# Designing a minibinder for a TrmH family RNA methyltransferase

The surface covered by this binder is made largely of loops, bordered by helices and a strand, and it mixes charged side chains, nonpolar patches and exposed backbone. It belongs to a TrmH family RNA methyltransferase from a Saprospiraceae bacterium. The binder is a 75-residue miniprotein that meets it mainly through two helices.

Target sequence: MRKLTMQELRRLAPSEFIQKNKIPLSLAADSIRSGHNVGSLFRLADCFALESILLGGYTAIPPHPEIEKTALGATKTVSWDKSIDLAKSLGSIKSERDALIIGLEQTDLSVSLQSYTPDWSRPIILVLGNEVAGIQNAVLEQLDVCIEIPQFGTKHSLNVSVAAGVAVWHFVHAWLQGQKA

Starting binder: QLRRRFDSEDEMFDFIIDIMEEAGFTQAEITEFMWLLYYARAQDPDNPYTIYSLFRKVDPNDPLLKRFLAALEAR

Computed backbone of the complex, before any changes:
């Protein structure tokens, strides 16, 4: 067993990535406070060739020093847009693209992540909440499904970028299984 | 208060947002004020992480600024 070399990994050039077909999964940030967390979302979207990131409310946008530190160039390859009124933007995207709007949040109606099978017949938008307040109420009203990651620890929630990684892998895994056919 | 040095931009903005939430600012008001501060920060990105250096680029008559300063003083 050995680690692969950089040549064997065949990483795409930025221009090749931009032209690549993407998994129809987008991330939406609902007023995420930390630029470091936003940068991590960009890196996540680059790694899995996600369709786009929607930066909502007061989420900082590129160029931004704290975003660039953790994004490691992904702000130049991943498509993104600013949305001051995220709830309105999600409503429009849902109606125009028949998109499925999924929130990552603990609610009285949430479904466990491991029990949820993504419906890849529609584009999917995964909404990520503020580090303190979670997903704002106006945005919750736009969700089709709310998903939670089961946690068994001492009542601290996962960091939003870590939680996003766990959820994104579940969605990507389901996408890859569907591509096998 | 205004001259407190923060270790990072994230820490400074967390402090500001926490005060606005405690004082009952709406999400729309917080969003408007934060974009005002992002614009102010972009003009002098090398300034230290203090509320003083940040706010000196904001219109002193801005009603959200005045309301924030009152909330900060009340702590």
């Amino acid at each position: 067993m050995r680690k692969l070399t950089m040549q064997e990994l065949r990483r795409l050039a930025p221009s090749e990535f931009i032209q690549k077909n993407k998994i129809p999964l987008s991330l939406a940030a609902d007023s995420i406070r930390s630029g470091h967390n936003v940068g991590s979302l960009f890196r996540l979207a680059d790694c899995f060739a996600l369709e786009s990131i929607l930066l909502g409310g007061y989420t900082a946008i590129p160029p931004h020093p704290e975003i660039e530190k953790t994004a490691l160039g992904a702000t130049k390859t991943v498509s993104w847009d600013k949305s001051i009124d995220l709830a309105k933007s999600l409503g429009s995207i849902k109606s125009e693209r028949d998109a499925l709007i999924i929130g990552l949040e603990q609610t009285d109606l949430s479904v466990s992540l491991q029990s949820y099978t993504p419906d890849w017949s529609r584009p999917i938008i995964l909404v990520l909440g503020n580090e303190v307040a979670g997903i704002q109420n106006a945005v919750l009203e736009q969700l089709d499904v709310c998903i939670e990651i089961p946690q068994f620890g001492t009542k601290h929630s996962l960091n939003v970028s870590v939680a996003a990684g766990v959820a994104v892998w579940h969605f990507v895994h389901a996408w890859l299984q569907g591509q096998k056919a | 208060q205004l001259r407190r040095r923060f270790d990072s931009e994230d820490e400074m903005f967390d402090f500001i947002i926490d005060i606005m939430e405690e004082a009952g600012f709406t999400q729309a008001e917080i969003t408007e004020f934060m974009w005002l501060l992002y614009y102010a920060r972009a003009q002098d990105p090398d300034n230290p992480y203090t509320i003083y250096s940040l706010f000196r680029k904001v219109d002193p008559n801005d009603p959200l600024l005045k309301r924030f300063l009152a909330a900060l003083e009340a702590r």

Nothing here is measured: the complexes are computed, and every effect on binding is estimated from those models. Each candidate is made from, and compared with, the best design so far, called the parent sequence. Mutations always refer to the binder.

## The binder's two helices

What do E9V and M34S do together? They bring a large predicted loss, and no reliable placement of the binder is found. In the parent sequence, Glu9 on the first helix hydrogen-bonds to the target's His64, and Met34 on the second rests against the target's Tyr58. Valine cannot make that bond and serine offers little nonpolar surface, but their effects cannot be separated.

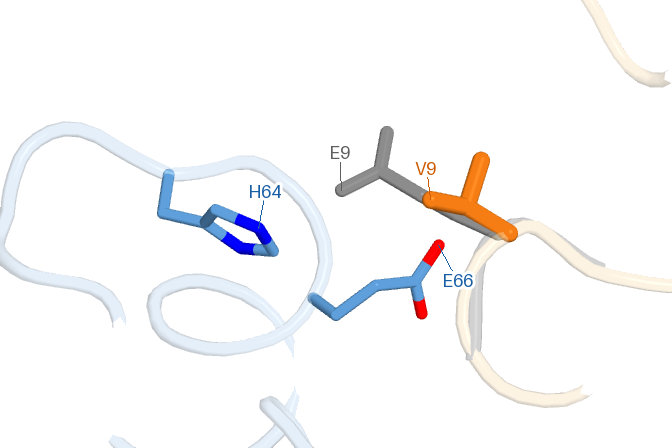
E9V near the target's His64 and Glu66, overlaid on the earlier pose, with the old side chain gray, the new one orange and target residues blue. Here and below, any dashes link polar atoms that lie close in one sampled model; the text counts only contacts that most of the models share.

How does T31A fare? It is predicted to diminish binding sharply. Thr31, on the second helix, lies against the target's Gly57 and Tyr58, and with alanine the model no longer settles on a pose. In this parent sequence, the smaller side chain may leave too little contact.

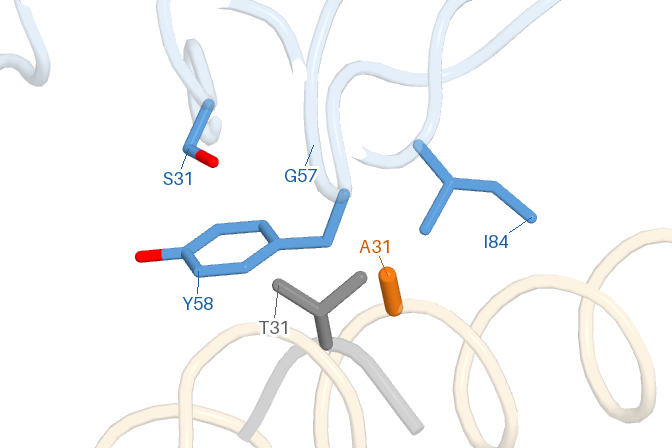
T31A beside the target's Ser31, Gly57, Tyr58 and Ile84.

## The target's Arg33 and Tyr58 loops

What follows from D14T? The result is a predicted loss. Asp14, on the first helix, forms a salt bridge with the target's Arg33, whereas threonine only grazes it. A short, neutral side chain probably engages the arginine too weakly.

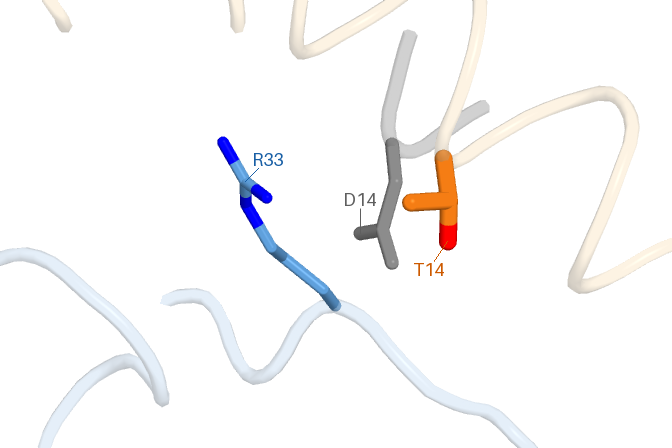
D14T next to the target's Arg33.

What happens with D10S and W35Y? Predicted binding falls steeply, leaving the pose uncertain. The binder's Asp10 hydrogen-bonds to the target's Ser34 and the backbone of its Gly35. The binder's Trp35 bonds to the backbone of the target's Gly57 and lies against its Ile61, Lys82 and Ile84. Both helices are altered at well-connected positions, so either mutation could be responsible.

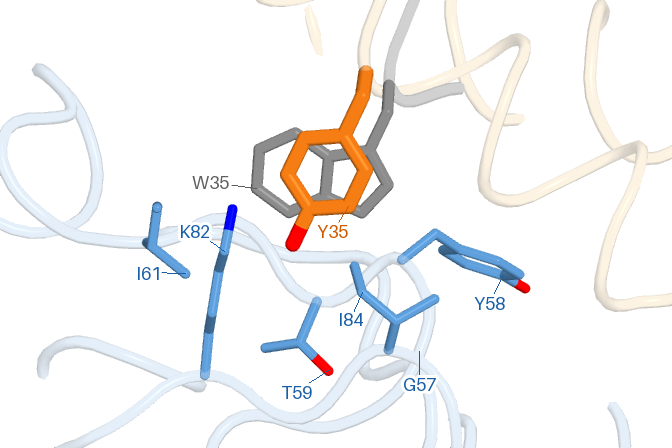
W35Y among the target's Gly57, Thr59, Ile61, Lys82 and Ile84.

What is the effect of D18F? It gives a large predicted loss, with no dependable model of the complex. Asp18, a turn beyond Asp14 on the binder, also makes a salt bridge with the target's Arg33. Phenylalanine removes the charge and adds bulk, which probably suits this polar spot poorly.

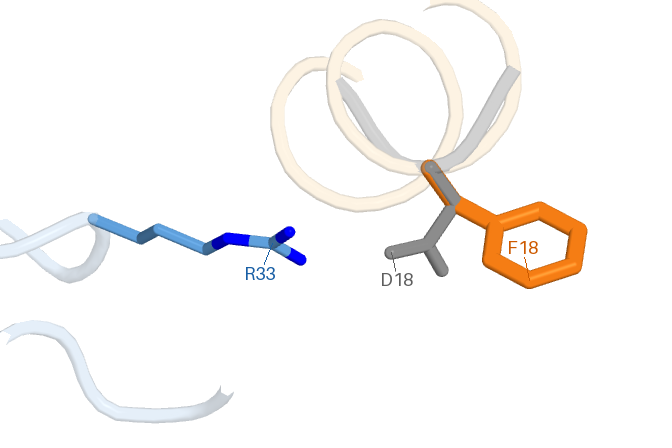
D18F by the target's Arg33, overlaid on the earlier pose.

How do I17L and M34L compare with the parent sequence? The pair is predicted to diminish binding greatly, and the binder's position becomes unclear. Its Ile17 touches the target's Arg33 and Tyr58, and its Met34 also meets Tyr58. Leucine keeps both positions hydrophobic, which suggests that shape matters at one or both. The starting design remains the parent sequence.

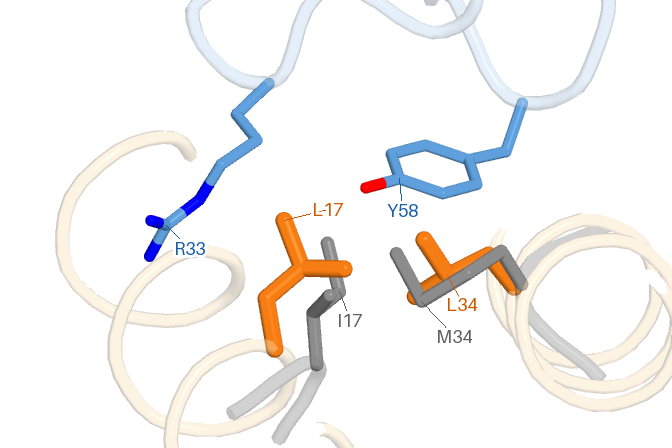
I17L and M34L around the target's Arg33 and Tyr58.

## The rim of the interface

What comes of E9A with E21D? They produce a predicted gain and are carried forward. On the first helix, Ala9 gives up the hydrogen bond to the target's His64 and just brushes its Glu66, while the shorter Asp21 loses the salt bridge to its Arg33. On the second helix, Thr31 adds a hydrogen bond to the target's Tyr58 backbone and contact with its Ile84, and Trp35 reaches its Ser83.

Removing a negative charge near the target's Glu66 may help, as may the closer seating of the second helix, but neither mutation is tested alone.

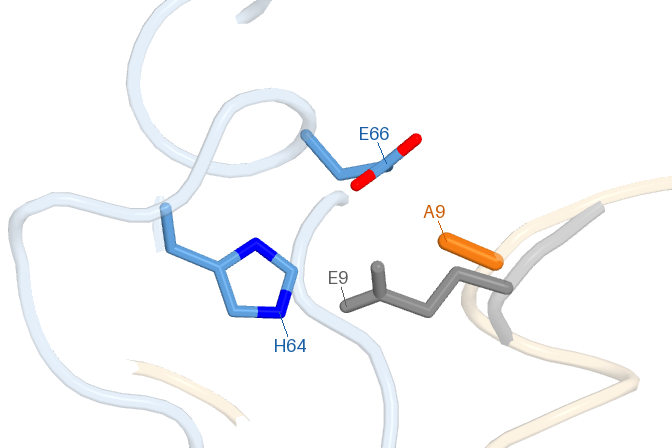
E9A near the target's His64 and Glu66.

What do I19V and I30K do? A heavy predicted loss follows, without a trustworthy pose. Ile19, on the first helix, has no lasting contact with the target, while Ile30, on the second, leans on the target's Tyr58. Putting a charge into that nonpolar contact is a plausible cause, although valine could also affect the binder's own packing.

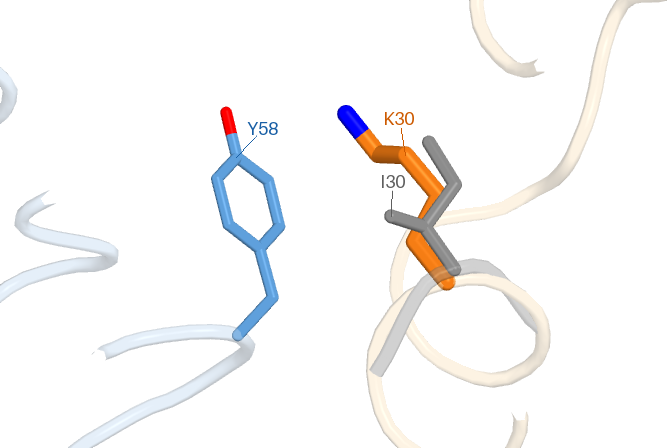
I30K against the target's Tyr58, overlaid on the earlier pose.

How do A9E, I19V and Q27E fare? Together they are predicted to diminish binding severely, and no clear pose emerges. A9E restores a negative charge near the target's Glu66, and Q27E adds one on the second helix, where glutamine only skims the target's Ser31 and Tyr58. The starting design holds its pose with Glu9, so these slight contacts do not readily explain the result. I19V is shared with the previous candidate but never isolated.

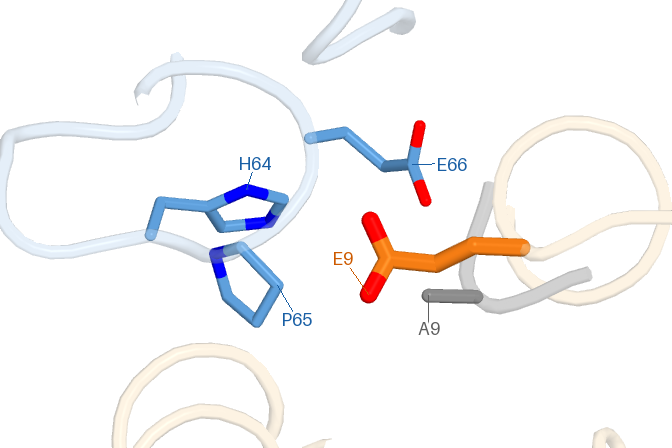
A9E beside the target's His64, Pro65 and Glu66.

## Along the target's Gly57 to Ile61

What happens with D14E, T31A and W35Y? This combination is predicted to boost binding and becomes the parent sequence. The binder's Glu14 lies against the target's Arg33 without the former salt bridge. Ala31 still touches the target's Tyr58 and Ile84, but loses Gly57 and the backbone hydrogen bond. Tyr35 bonds to the target's backbone at Thr59 as well as Gly57, and stays against its Ile61, Lys82 and Ile84.

Elsewhere, the binder's Ala9 and Pro45 settle against the target's Glu66 and Pro65 respectively, while its Tyr38 and Ala42 shed some contacts. No single mutation can take the credit. T31A and W35Y both appeared in earlier predicted losses, a reminder that a mutation's value can depend on the surrounding sequence.

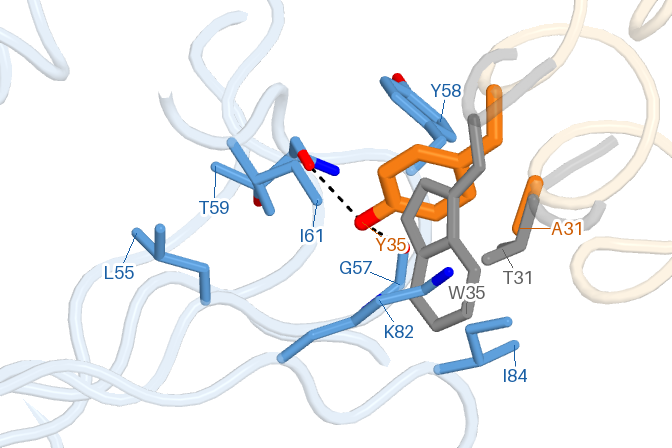
W35Y and T31A facing the target's Gly57, Tyr58, Thr59, Ile61, Lys82 and Ile84.

What does Y35H do? It yields a predicted gain and is kept. Histidine preserves the hydrogen bonds to the target's Gly57 and Thr59 backbone and the contacts with its Ile61 and Lys82. It no longer reaches the target's Ile84, but the binder's Ala31 now meets the target's Gly57. A compact polar ring may satisfy the backbone while letting the helix sit closer.

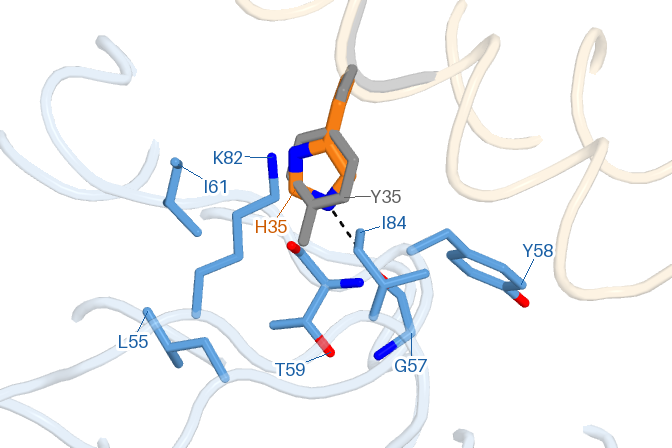
Y35H among the target's Gly57, Thr59, Ile61, Lys82 and Ile84.

## Around the target's His36 and Glu66

What is the effect of Y49F? Predicted binding is essentially unchanged, so the parent sequence stays. Tyr49, in a binder loop, only brushes the target's Lys69, and phenylalanine makes no consistent contact, suggesting that the hydroxyl contributes little. The binder's Asp10 also comes near the like-charged Glu66 of the target, at no evident cost.

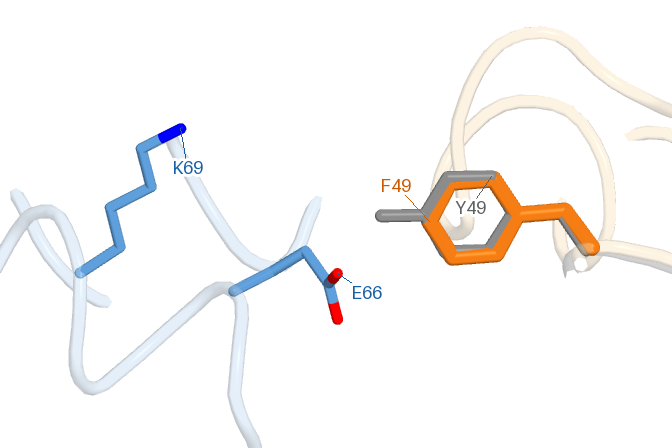
Y49F near the target's Glu66 and Lys69.

What follows from D10H and Q27H? The predicted loss is large, and the binder cannot be placed with confidence. In the parent sequence, Asp10 hydrogen-bonds to the target's Ser34, His36 and Gly35 backbone, whereas Gln27 lightly touches the target's Ser31, Tyr58 and Gln136. Replacing the small carboxylate with a ring is the likelier cause, though that remains an inference.

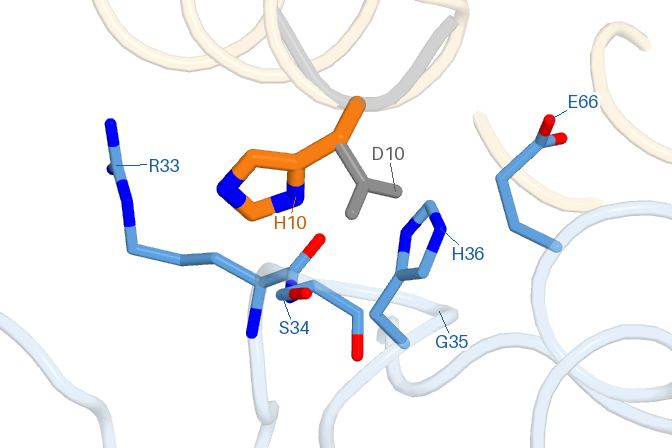
D10H by the target's Ser34, Gly35 and His36, overlaid on the earlier pose.

How do D10L, E14N and Q27N fare? They are predicted to diminish binding drastically, again leaving the pose unresolved. Leucine cannot form the side-chain hydrogen bonds of the binder's Asp10. Asparagine shortens and neutralizes position 14 beside the target's Arg33, and shortens the peripheral position 27. Every candidate that replaces Asp10 loses its pose, although each carries other mutations too.

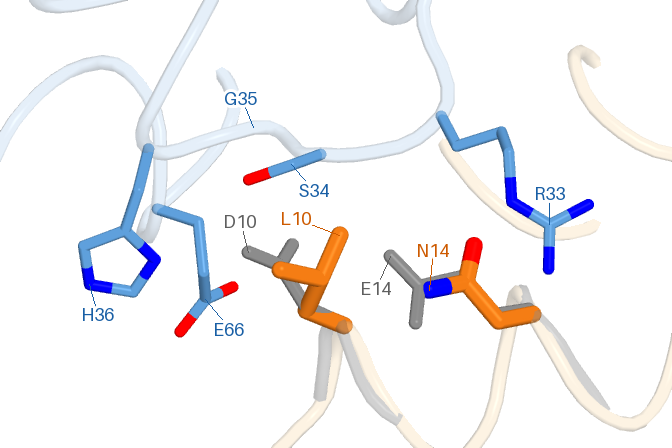
D10L and E14N near the target's Arg33, Ser34, Gly35 and His36, overlaid on the earlier pose.

What does M34L do alone? It gives a predicted loss. Leucine still rests on the target's Tyr58, but the binder's Arg41 loses its contact with the target's Pro65 and its salt bridge to Glu66. The binder's Asp10 gains a bond to the target's His36 backbone, yet presses against that same negative Glu66. The branched leucine may shift the helices into a less favorable position than flexible methionine allows.

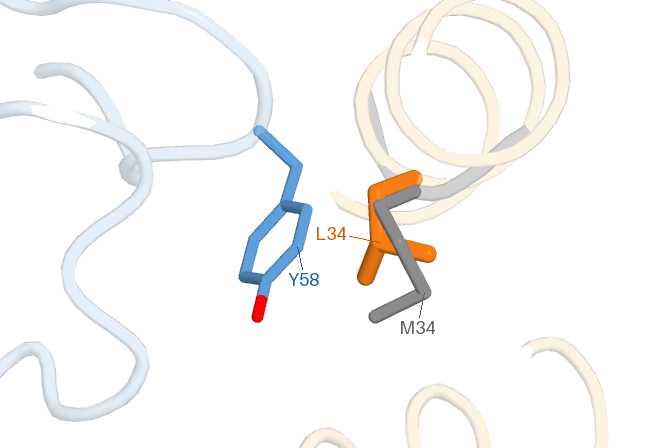
M34L against the target's Tyr58.

## What this target wants from a binder

The best design overall is the Y35H candidate, which differs from the start by E9A, D14E, E21D, T31A and W35H. It shows a large predicted gain over the start, with a confidently modelled interface.

Final binder: QLRRRFDSADEMFEFIIDIMDEAGFTQAEIAEFMHLLYYARAQDPDNPYTIYSLFRKVDPNDPLLKRFLAALEAR

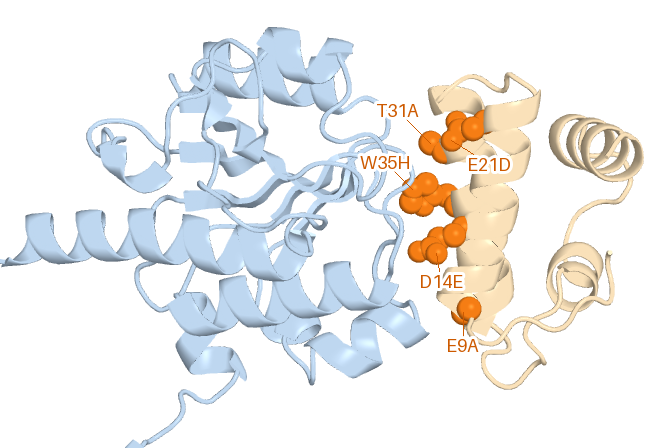
The final complex, with the target pale blue, the binder pale orange and side chains that differ from the start as orange spheres.

On the binder's first helix, the predictions favor Asp10 for hydrogen bonds to the target's Ser34, Gly35 and His36. Beside the target's Arg33, they favor Asp18 for a salt bridge and an acidic residue that stays in contact from position 14. The binder's Ala9 and Phe13 add nonpolar contact with the target's Glu66 and His64.

The target's Tyr58 is best served in these models by a nonpolar surround of Ile17, Ile30, Ala31 and Met34, with the alanine favored only alongside other mutations. Binder position 35 suits a ring that can hydrogen-bond to the target's Gly57 and Thr59 backbone, preferably histidine. The binder's Tyr38 bonds to the target's Tyr58 backbone, and its Arg41 pairs with the target's Glu66.

The predictions argue against threonine at binder position 14, phenylalanine at 18 and leucine at 34. Less certainly, because the mutations come in groups, they discourage replacing Asp10 or putting a charge at position 30.